A binder for this site on a phosphotyrosine protein phosphatase from Eubacteriales faced a problem of mixed chemistry. The surface consisted largely of loops, in which hydrophobic side chains lay among charged groups and exposed backbone. Covering nonpolar atoms is generally favorable, whereas stripping water from their polar neighbors carries a cost unless the binder supplies new partners.

The target sequence was: MKQYNRILFVAENGTCRAPMAAGILGEYVLKHPVEIGARGMIVLFPEPLNQKAEAVMISNGINLEGYMSAQLTEEDFTEDTLVLVMEHAQLEKILEKYERANPENVYVLTELVGDELEILDPYGGSLQAYGLCYETMRKTIKKLVTLLNEESNEGSGEN

The starting design, a helical minibinder of 86 residues, was: SEFLAAYGALSPEQRVALRALRSETRAVVYAFLDGGEHAELQAEIDNDDSPFMVDVREKYGKIVGQERLPVFVAEIVKNARGLIAR

Computed backbone of the complex, before any changes:
């Protein structure tokens, strides 16, 4: 995987999964620093983090105060930006609708790290459902961090 | 920003109602875009008296109040225009 200068997490509304993923990744010190952001597929106006998602993040020591959702746009797609969506349907829509979206730079988050399942949407669920979403995302982001920090010594393993 | 201040002033009850209404507005905008009706959506948001704009002002005004309504309408129009662009 090439080295990126920015990672954008994308979910439907940009008020739960995407900012949670961005917040979790932001707690790590990466070998190669990246700008981290979150976007929604369709955002008609900025909204703060979902209240249940916020409660879960605070209980895990992560404060996203000041976060407001933002619309995914054509300008977000650059060769220096890794775009990570939560669901296959979101990937398909992006590749259909965005001329600048390069398939080499857009992935389903769980697939990129070798997981089989998509991140469960907690929409309409209890606080416990949001907590389970957080735990799944935390495990997935830990794998992402390993991938992002991967050194060239894997090339020696191929000799 | 002016939008952030307006949103921050809303009660929890207003935010719940706004979330539901936002979902309805998104569905309408999405139906236009998915149907290839970009020019029709553009005509709707460019006309203050269109069915879309009248509906937005009426419904959002009930939730956020007349004082805050212009800030919300401006944001919706701005983002809808961004979605119409190729």

None of these binders was made or assayed, and all structures and binding effects are computed predictions.

In the starting model, binder residues Phe3, Leu18, Arg22, Tyr60, Glu75 and Ile76 gathered around the target's Phe45. Binder Thr25, Arg26 and Asn79 lay against the neighboring target residue Leu44. Salt bridges joined binder Arg22, Arg26 and Asp34 to target Glu47, Glu12 and Lys93, respectively.

The first design carried R15K in helix 2, and it ranked worse than the start. Binder Arg15 had only grazed the target's Pro48. Lysine preserved the positive charge, but the variant could not be placed reliably on the target. So faint an original contact did not explain the decline, and arginine was retained.

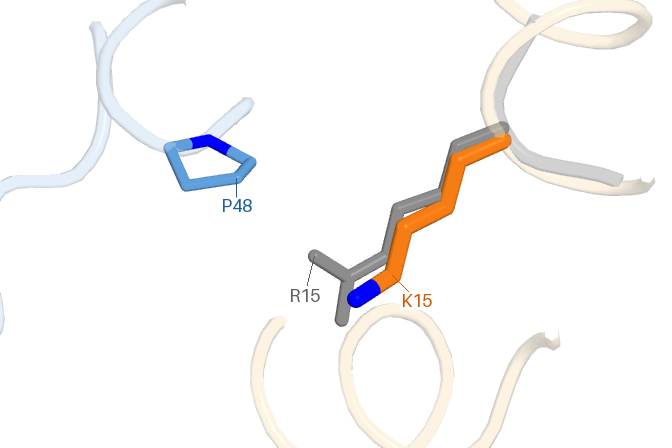
R15K is shown near target Pro48, with the variant laid onto the earlier design's pose, the old side chain in gray, the new one in orange and the target in blue. Here and below, any dashes link polar atoms that lie close in one sampled model; the text counts only contacts that most of the models share.

With Y30K, farther along helix 2, predicted affinity increased greatly. Binder Tyr30 had rested against target Ile42 and Lys93 and formed a hydrogen bond to the latter, while the new lysine touched only Ile42. Elsewhere, binder Ser23 gained a hydrogen bond to target Tyr123, binder Arg22 settled against target Glu47, and binder Arg26 lost contact with target Leu44. Exchanging a rigid ring for a flexible chain may have let the helix seat more favorably along its length. This became the best design so far.

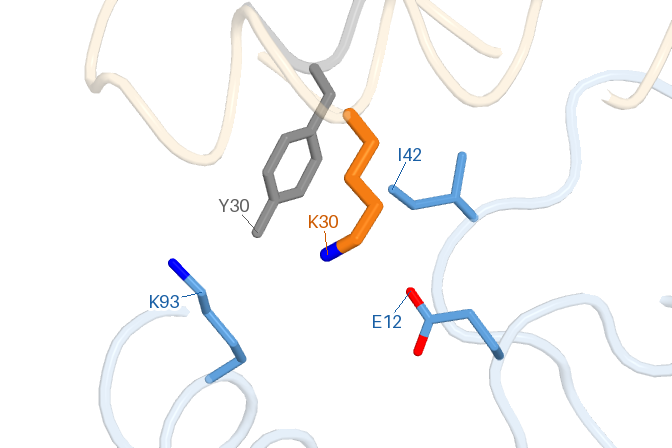
Y30K is shown with target Glu12, Ile42 and Lys93.

Adding L18Q, also in helix 2, gave a design that ranked far worse. Binder Leu18 had lain against the ring of target Phe45, and with glutamine there was no dependable model of the complex. The two side chains are similar in size, which suggested that the difficulty was a polar amide in a position suited to hydrocarbon. The mutation was dropped.

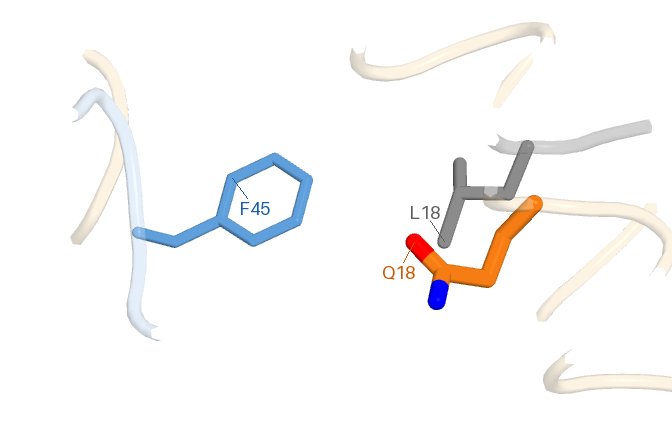
L18Q is shown beside target Phe45.

The next design combined L18Y with Y60W in helix 4, and its predicted affinity was far lower. Both original binder residues had contacted target Phe45, and both replacements were larger. They may have crowded the space around that ring, although the bound arrangement was too uncertain to show this. The comparison could not divide the loss between the mutations, and neither was kept.

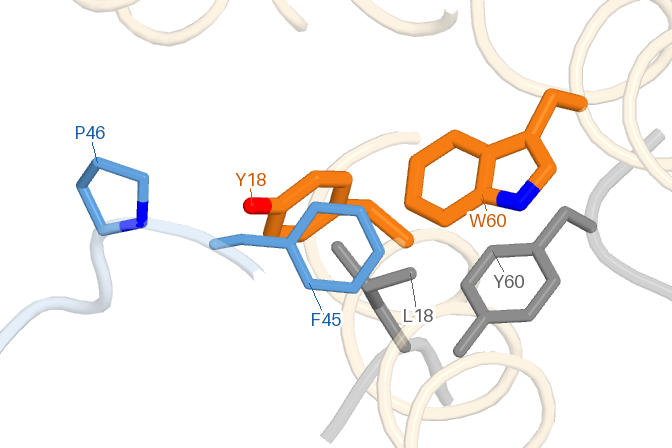
L18Y and Y60W are shown with target Phe45 and Pro46.

Pairing L18K with R26I in helix 2 decreased predicted affinity sharply. In the best design so far, binder Leu18 met target Phe45, while binder Arg26 formed a salt bridge with target Glu12, touched Asn13, and hydrogen-bonded to the backbone of Glu12 and Ile42. The variant had no trustworthy placement. Lysine brought a charge to a nonpolar contact, and the isoleucine side chain could form no hydrogen bonds, so either might have contributed. Both were discarded.

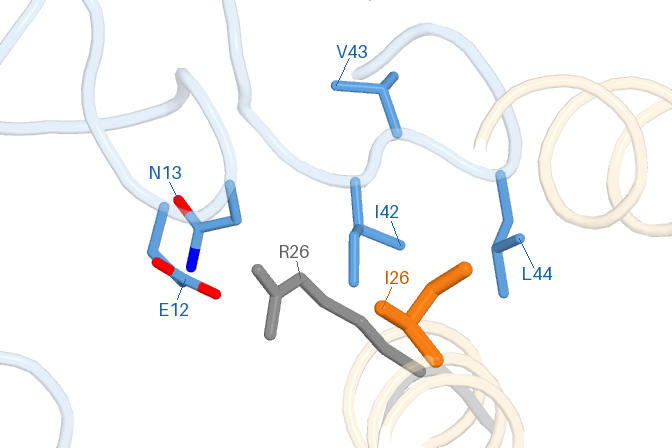
R26I is shown with target Glu12, Asn13, Ile42, Val43 and Leu44, with the variant laid onto the earlier design's pose.

In helix 5, I76F ranked far worse than the best design so far. Binder Ile76 had touched target Phe45, and phenylalanine reached both Phe45 and Leu44. However, the hydrogen bond from binder Ser23 to target Tyr123 disappeared. The larger ring may have nudged the binder out of its preferred position, so that broader local contact came at the expense of overall fit. Isoleucine stayed.

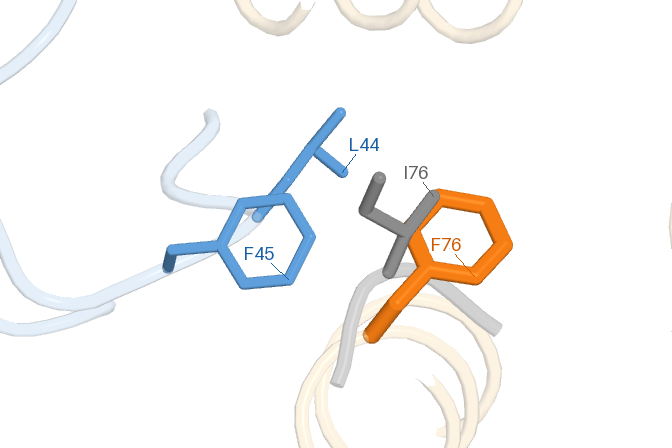
I76F is shown against target Leu44 and Phe45.

The mutation R26N left predicted affinity about the same. Asparagine preserved the binder's contact with target Ile42 and the hydrogen bond to its backbone, but gave up arginine's interactions with target Glu12 and Asn13. Binder Arg22 now touched Asn13, and binder Ile76 reached target Leu44. The binder also lost the Ser23 hydrogen bond, along with contacts from its Val29 to target Leu44 and its Leu83 to target Ile42. The Glu12 salt bridge thus appeared dispensable, at least while the bond to the Ile42 backbone survived. With no clear gain, Arg26 was retained.

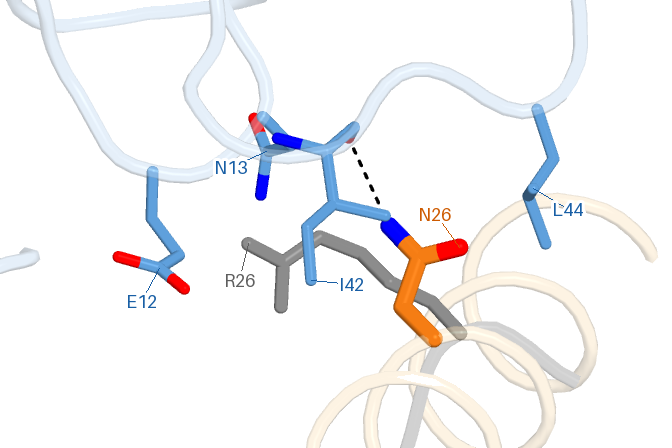
R26N is shown among target Glu12, Asn13, Ile42 and Leu44.

When N79Y was introduced in helix 5, predicted affinity was much lower. Binder Asn79 had sat against target Leu44 and hydrogen-bonded to its backbone. Such a bond depends on distance and direction, and the much longer tyrosine probably could not reproduce the geometry of the small amide. No reliable complex emerged to confirm this, and the mutation was set aside.

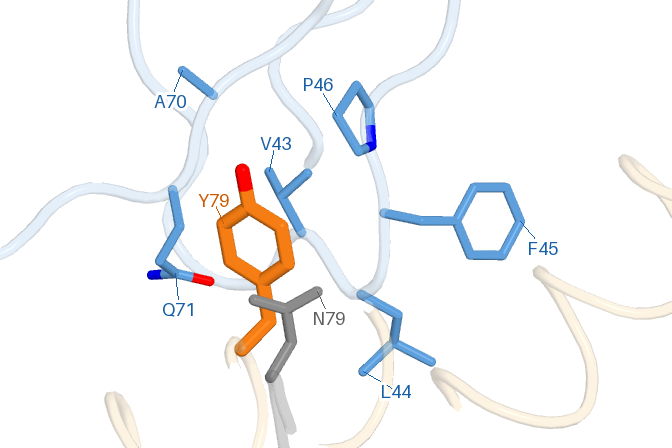
N79Y is shown with target Val43, Leu44, Phe45, Pro46, Ala70 and Gln71.

A design with S23F in helix 2 ranked far worse. Binder Ser23 had both touched target Tyr123 and formed a hydrogen bond with it. Phenylalanine maintained the contact but had no hydroxyl to offer. Bringing two aromatic rings together apparently did not repay the added bulk or the loss of a polar group, and serine remained.

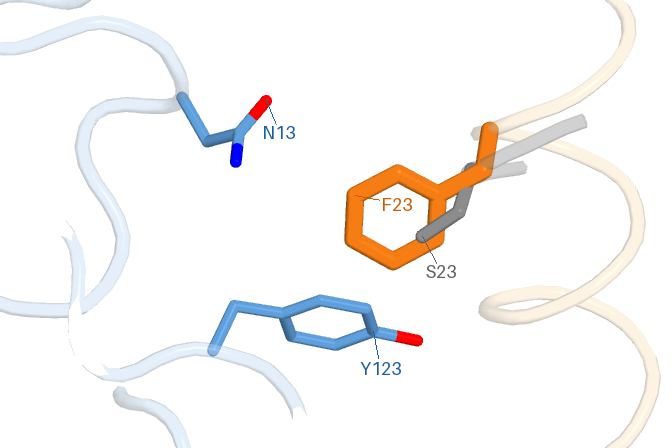
S23F is shown near target Asn13 and Tyr123.

The helix 5 mutations I76M and N79D were made together, and predicted affinity decreased greatly. Binder Ile76 had contacted target Phe45 and binder Asn79 had bonded to the backbone of target Leu44, but the contacts of their replacements could not be established. Methionine is more flexible than isoleucine, while aspartate lacks asparagine's hydrogen-bond donor and is costly to bury. Either change could have been responsible, and neither was carried forward.

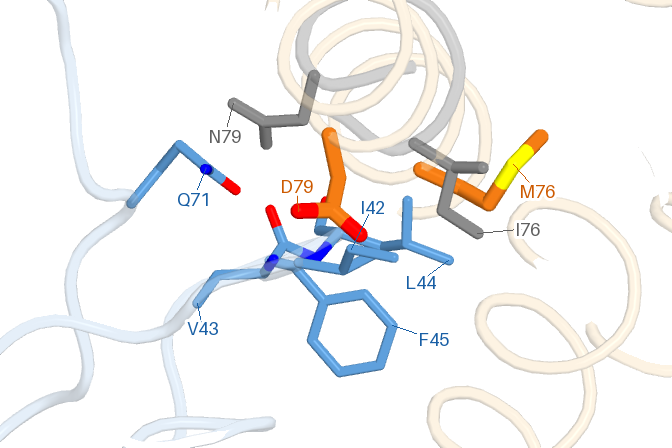
I76M and N79D are shown with target Ile42, Val43, Leu44, Phe45 and Gln71, with the variant laid onto the earlier design's pose.

Another design joined R19S in helix 2 with R86Q at the binder's C terminus, and it ranked better. Binder Arg19 had brushed target Glu47, Asn50, Gln51 and Tyr123, and serine stayed in marginal contact with Glu47 and Tyr123. Binder Arg86 had lacked a consistent partner, whereas glutamine lay against target Tyr98 and hydrogen-bonded to it. Meanwhile, binder Arg22 shifted its packing from target Glu47 to Asn13, binder Ser23 lost its hydrogen bond to Tyr123, and binder Leu83 left target Ile42.

The gain might have come from the new terminal contact, from removing long cationic side chains that did little at the interface, or from both. It also indicated that the Ser23 hydrogen bond was not essential. Both mutations passed into the best design so far.

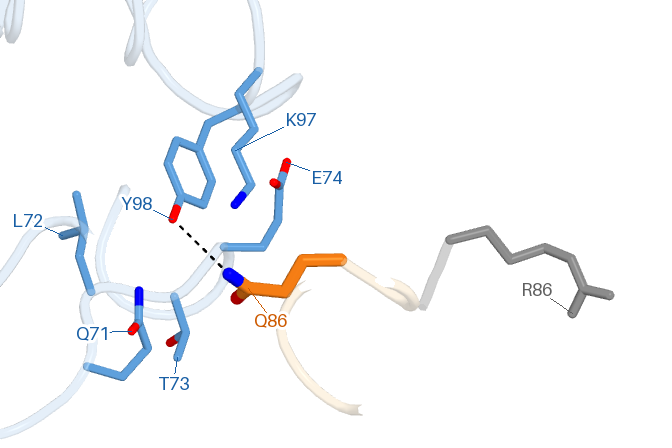
R86Q is shown with target Gln71, Leu72, Thr73, Glu74, Lys97 and Tyr98, with the old binder laid onto the new pose.

On this background, L18Y alone gave a far lower predicted affinity. Where binder Leu18 had made a defined contact with target Phe45, the tyrosine variant had no convincing bound position. Tyrosine was therefore unfavorable here even without Y60W, perhaps because of its broad ring or its hydroxyl, and it was not adopted.

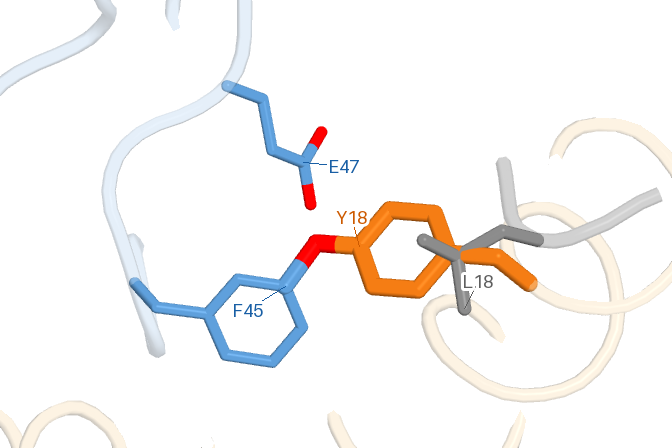
L18Y is shown with target Phe45 and Glu47.

The single mutation L18K ranked far worse as well and was rejected. Although target Glu47 lay nearby as a possible partner for lysine, the complex could not be modelled with confidence. Glutamine, tyrosine and lysine had now each failed to replace binder Leu18, a pattern consistent with target Phe45 needing a compact, wholly nonpolar neighbor on this side.

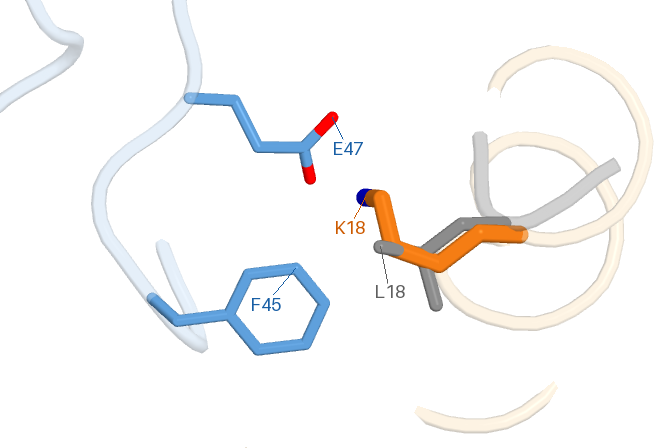
L18K is shown with target Phe45 and Glu47.

With E75F in helix 5, predicted affinity decreased steeply. Phenylalanine touched target Phe45 and Pro46, just as binder Glu75 had done. Contacts were even added, from binder Arg22 to target Glu47 and binder Phe72 to target Phe45, along with a hydrogen bond from binder Asn79 to the backbone of target Val43. These changes did not account for the result. Glutamate, which was kept, may have suited a partly exposed position by offering its methylene groups to the target and its charge to water.

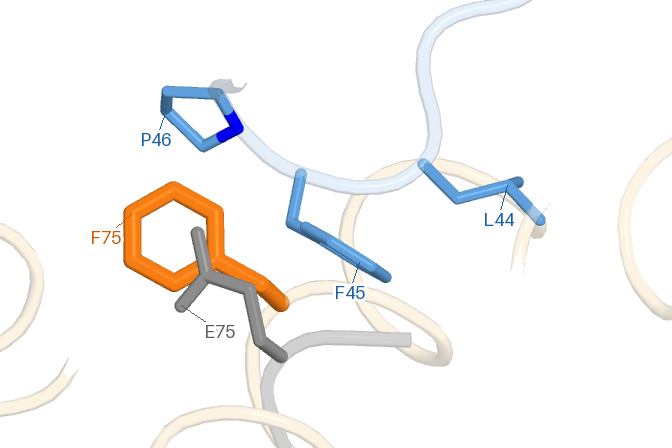
E75F is shown beside target Leu44, Phe45 and Pro46.

The design carrying A80I, also in helix 5, had a higher predicted affinity. Binder Ala80 had made no persistent contact with the target, and isoleucine just reached target Leu44. Contacts from binder Tyr7 to target Glu47 and binder Val29 to target Leu44 were lost. The extra hydrocarbon may have filled space at the edge of the hydrophobic patch or steadied the binder's own helices, but so light a contact left the cause uncertain. This became the best design so far.

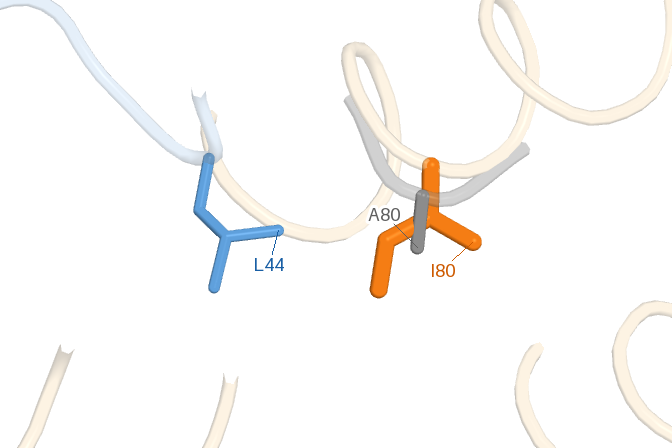
A80I is shown near target Leu44.

A design with D34H in helix 2 ranked about the same. The salt bridge between binder Asp34 and target Lys93 gave way to simple packing by histidine, while binder Lys30 formed a new salt bridge with target Glu12. One ion pair may have compensated for the other, or both may have contributed little, as is common near solvent. Aspartate was retained.

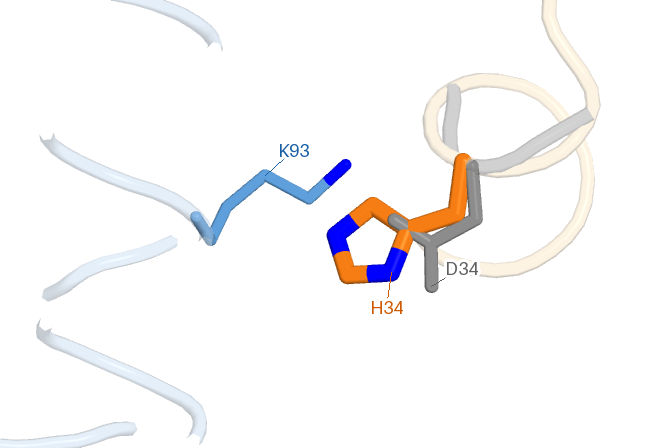
D34H is shown beside target Lys93.

The best design overall carried R19S, Y30K, A80I and R86Q. It ranked far better than the start, and its interface was predicted with confidence.

Its sequence was: SEFLAAYGALSPEQRVALSALRSETRAVVKAFLDGGEHAELQAEIDNDDSPFMVDVREKYGKIVGQERLPVFVAEIVKNIRGLIAQ

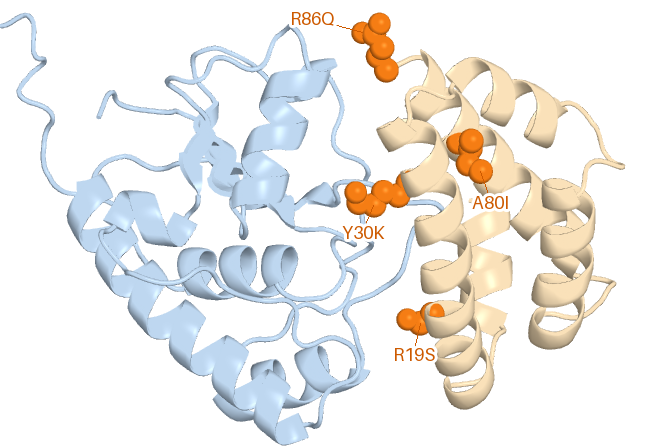
The whole final complex is shown with the target in pale blue, the binder in pale orange and the side chains that differ from the start as orange spheres.

Taken together, the predictions favored a binder fitted closely around the target loop from Ile42 to Pro48, with Phe45 at its center. They preferred medium-sized aliphatic side chains at binder positions 18 and 76, glutamate over phenylalanine at 75, and a small neutral amide at 79 to meet the backbone of target Leu44. Binder Phe3, Arg22 and Tyr60 completed the enclosure of Phe45, although none was varied alone. At binder position 26, arginine and asparagine served about equally, and both hydrogen-bonded to the backbone of target Ile42.

The predicted gains lay around this center, with lysine in place of tyrosine at binder position 30, isoleucine at 80, and serine at 19 together with glutamine at 86. The salt bridges made by binder Arg26 and Asp34 could each be given up with little change, while arginine was preferred to lysine at 15 for no evident reason. The changes to avoid, according to the predictions, were a polar or charged side chain at binder position 18 and a bulky aromatic ring at 18, 23, 75, 76 or 79, even where that ring added contacts.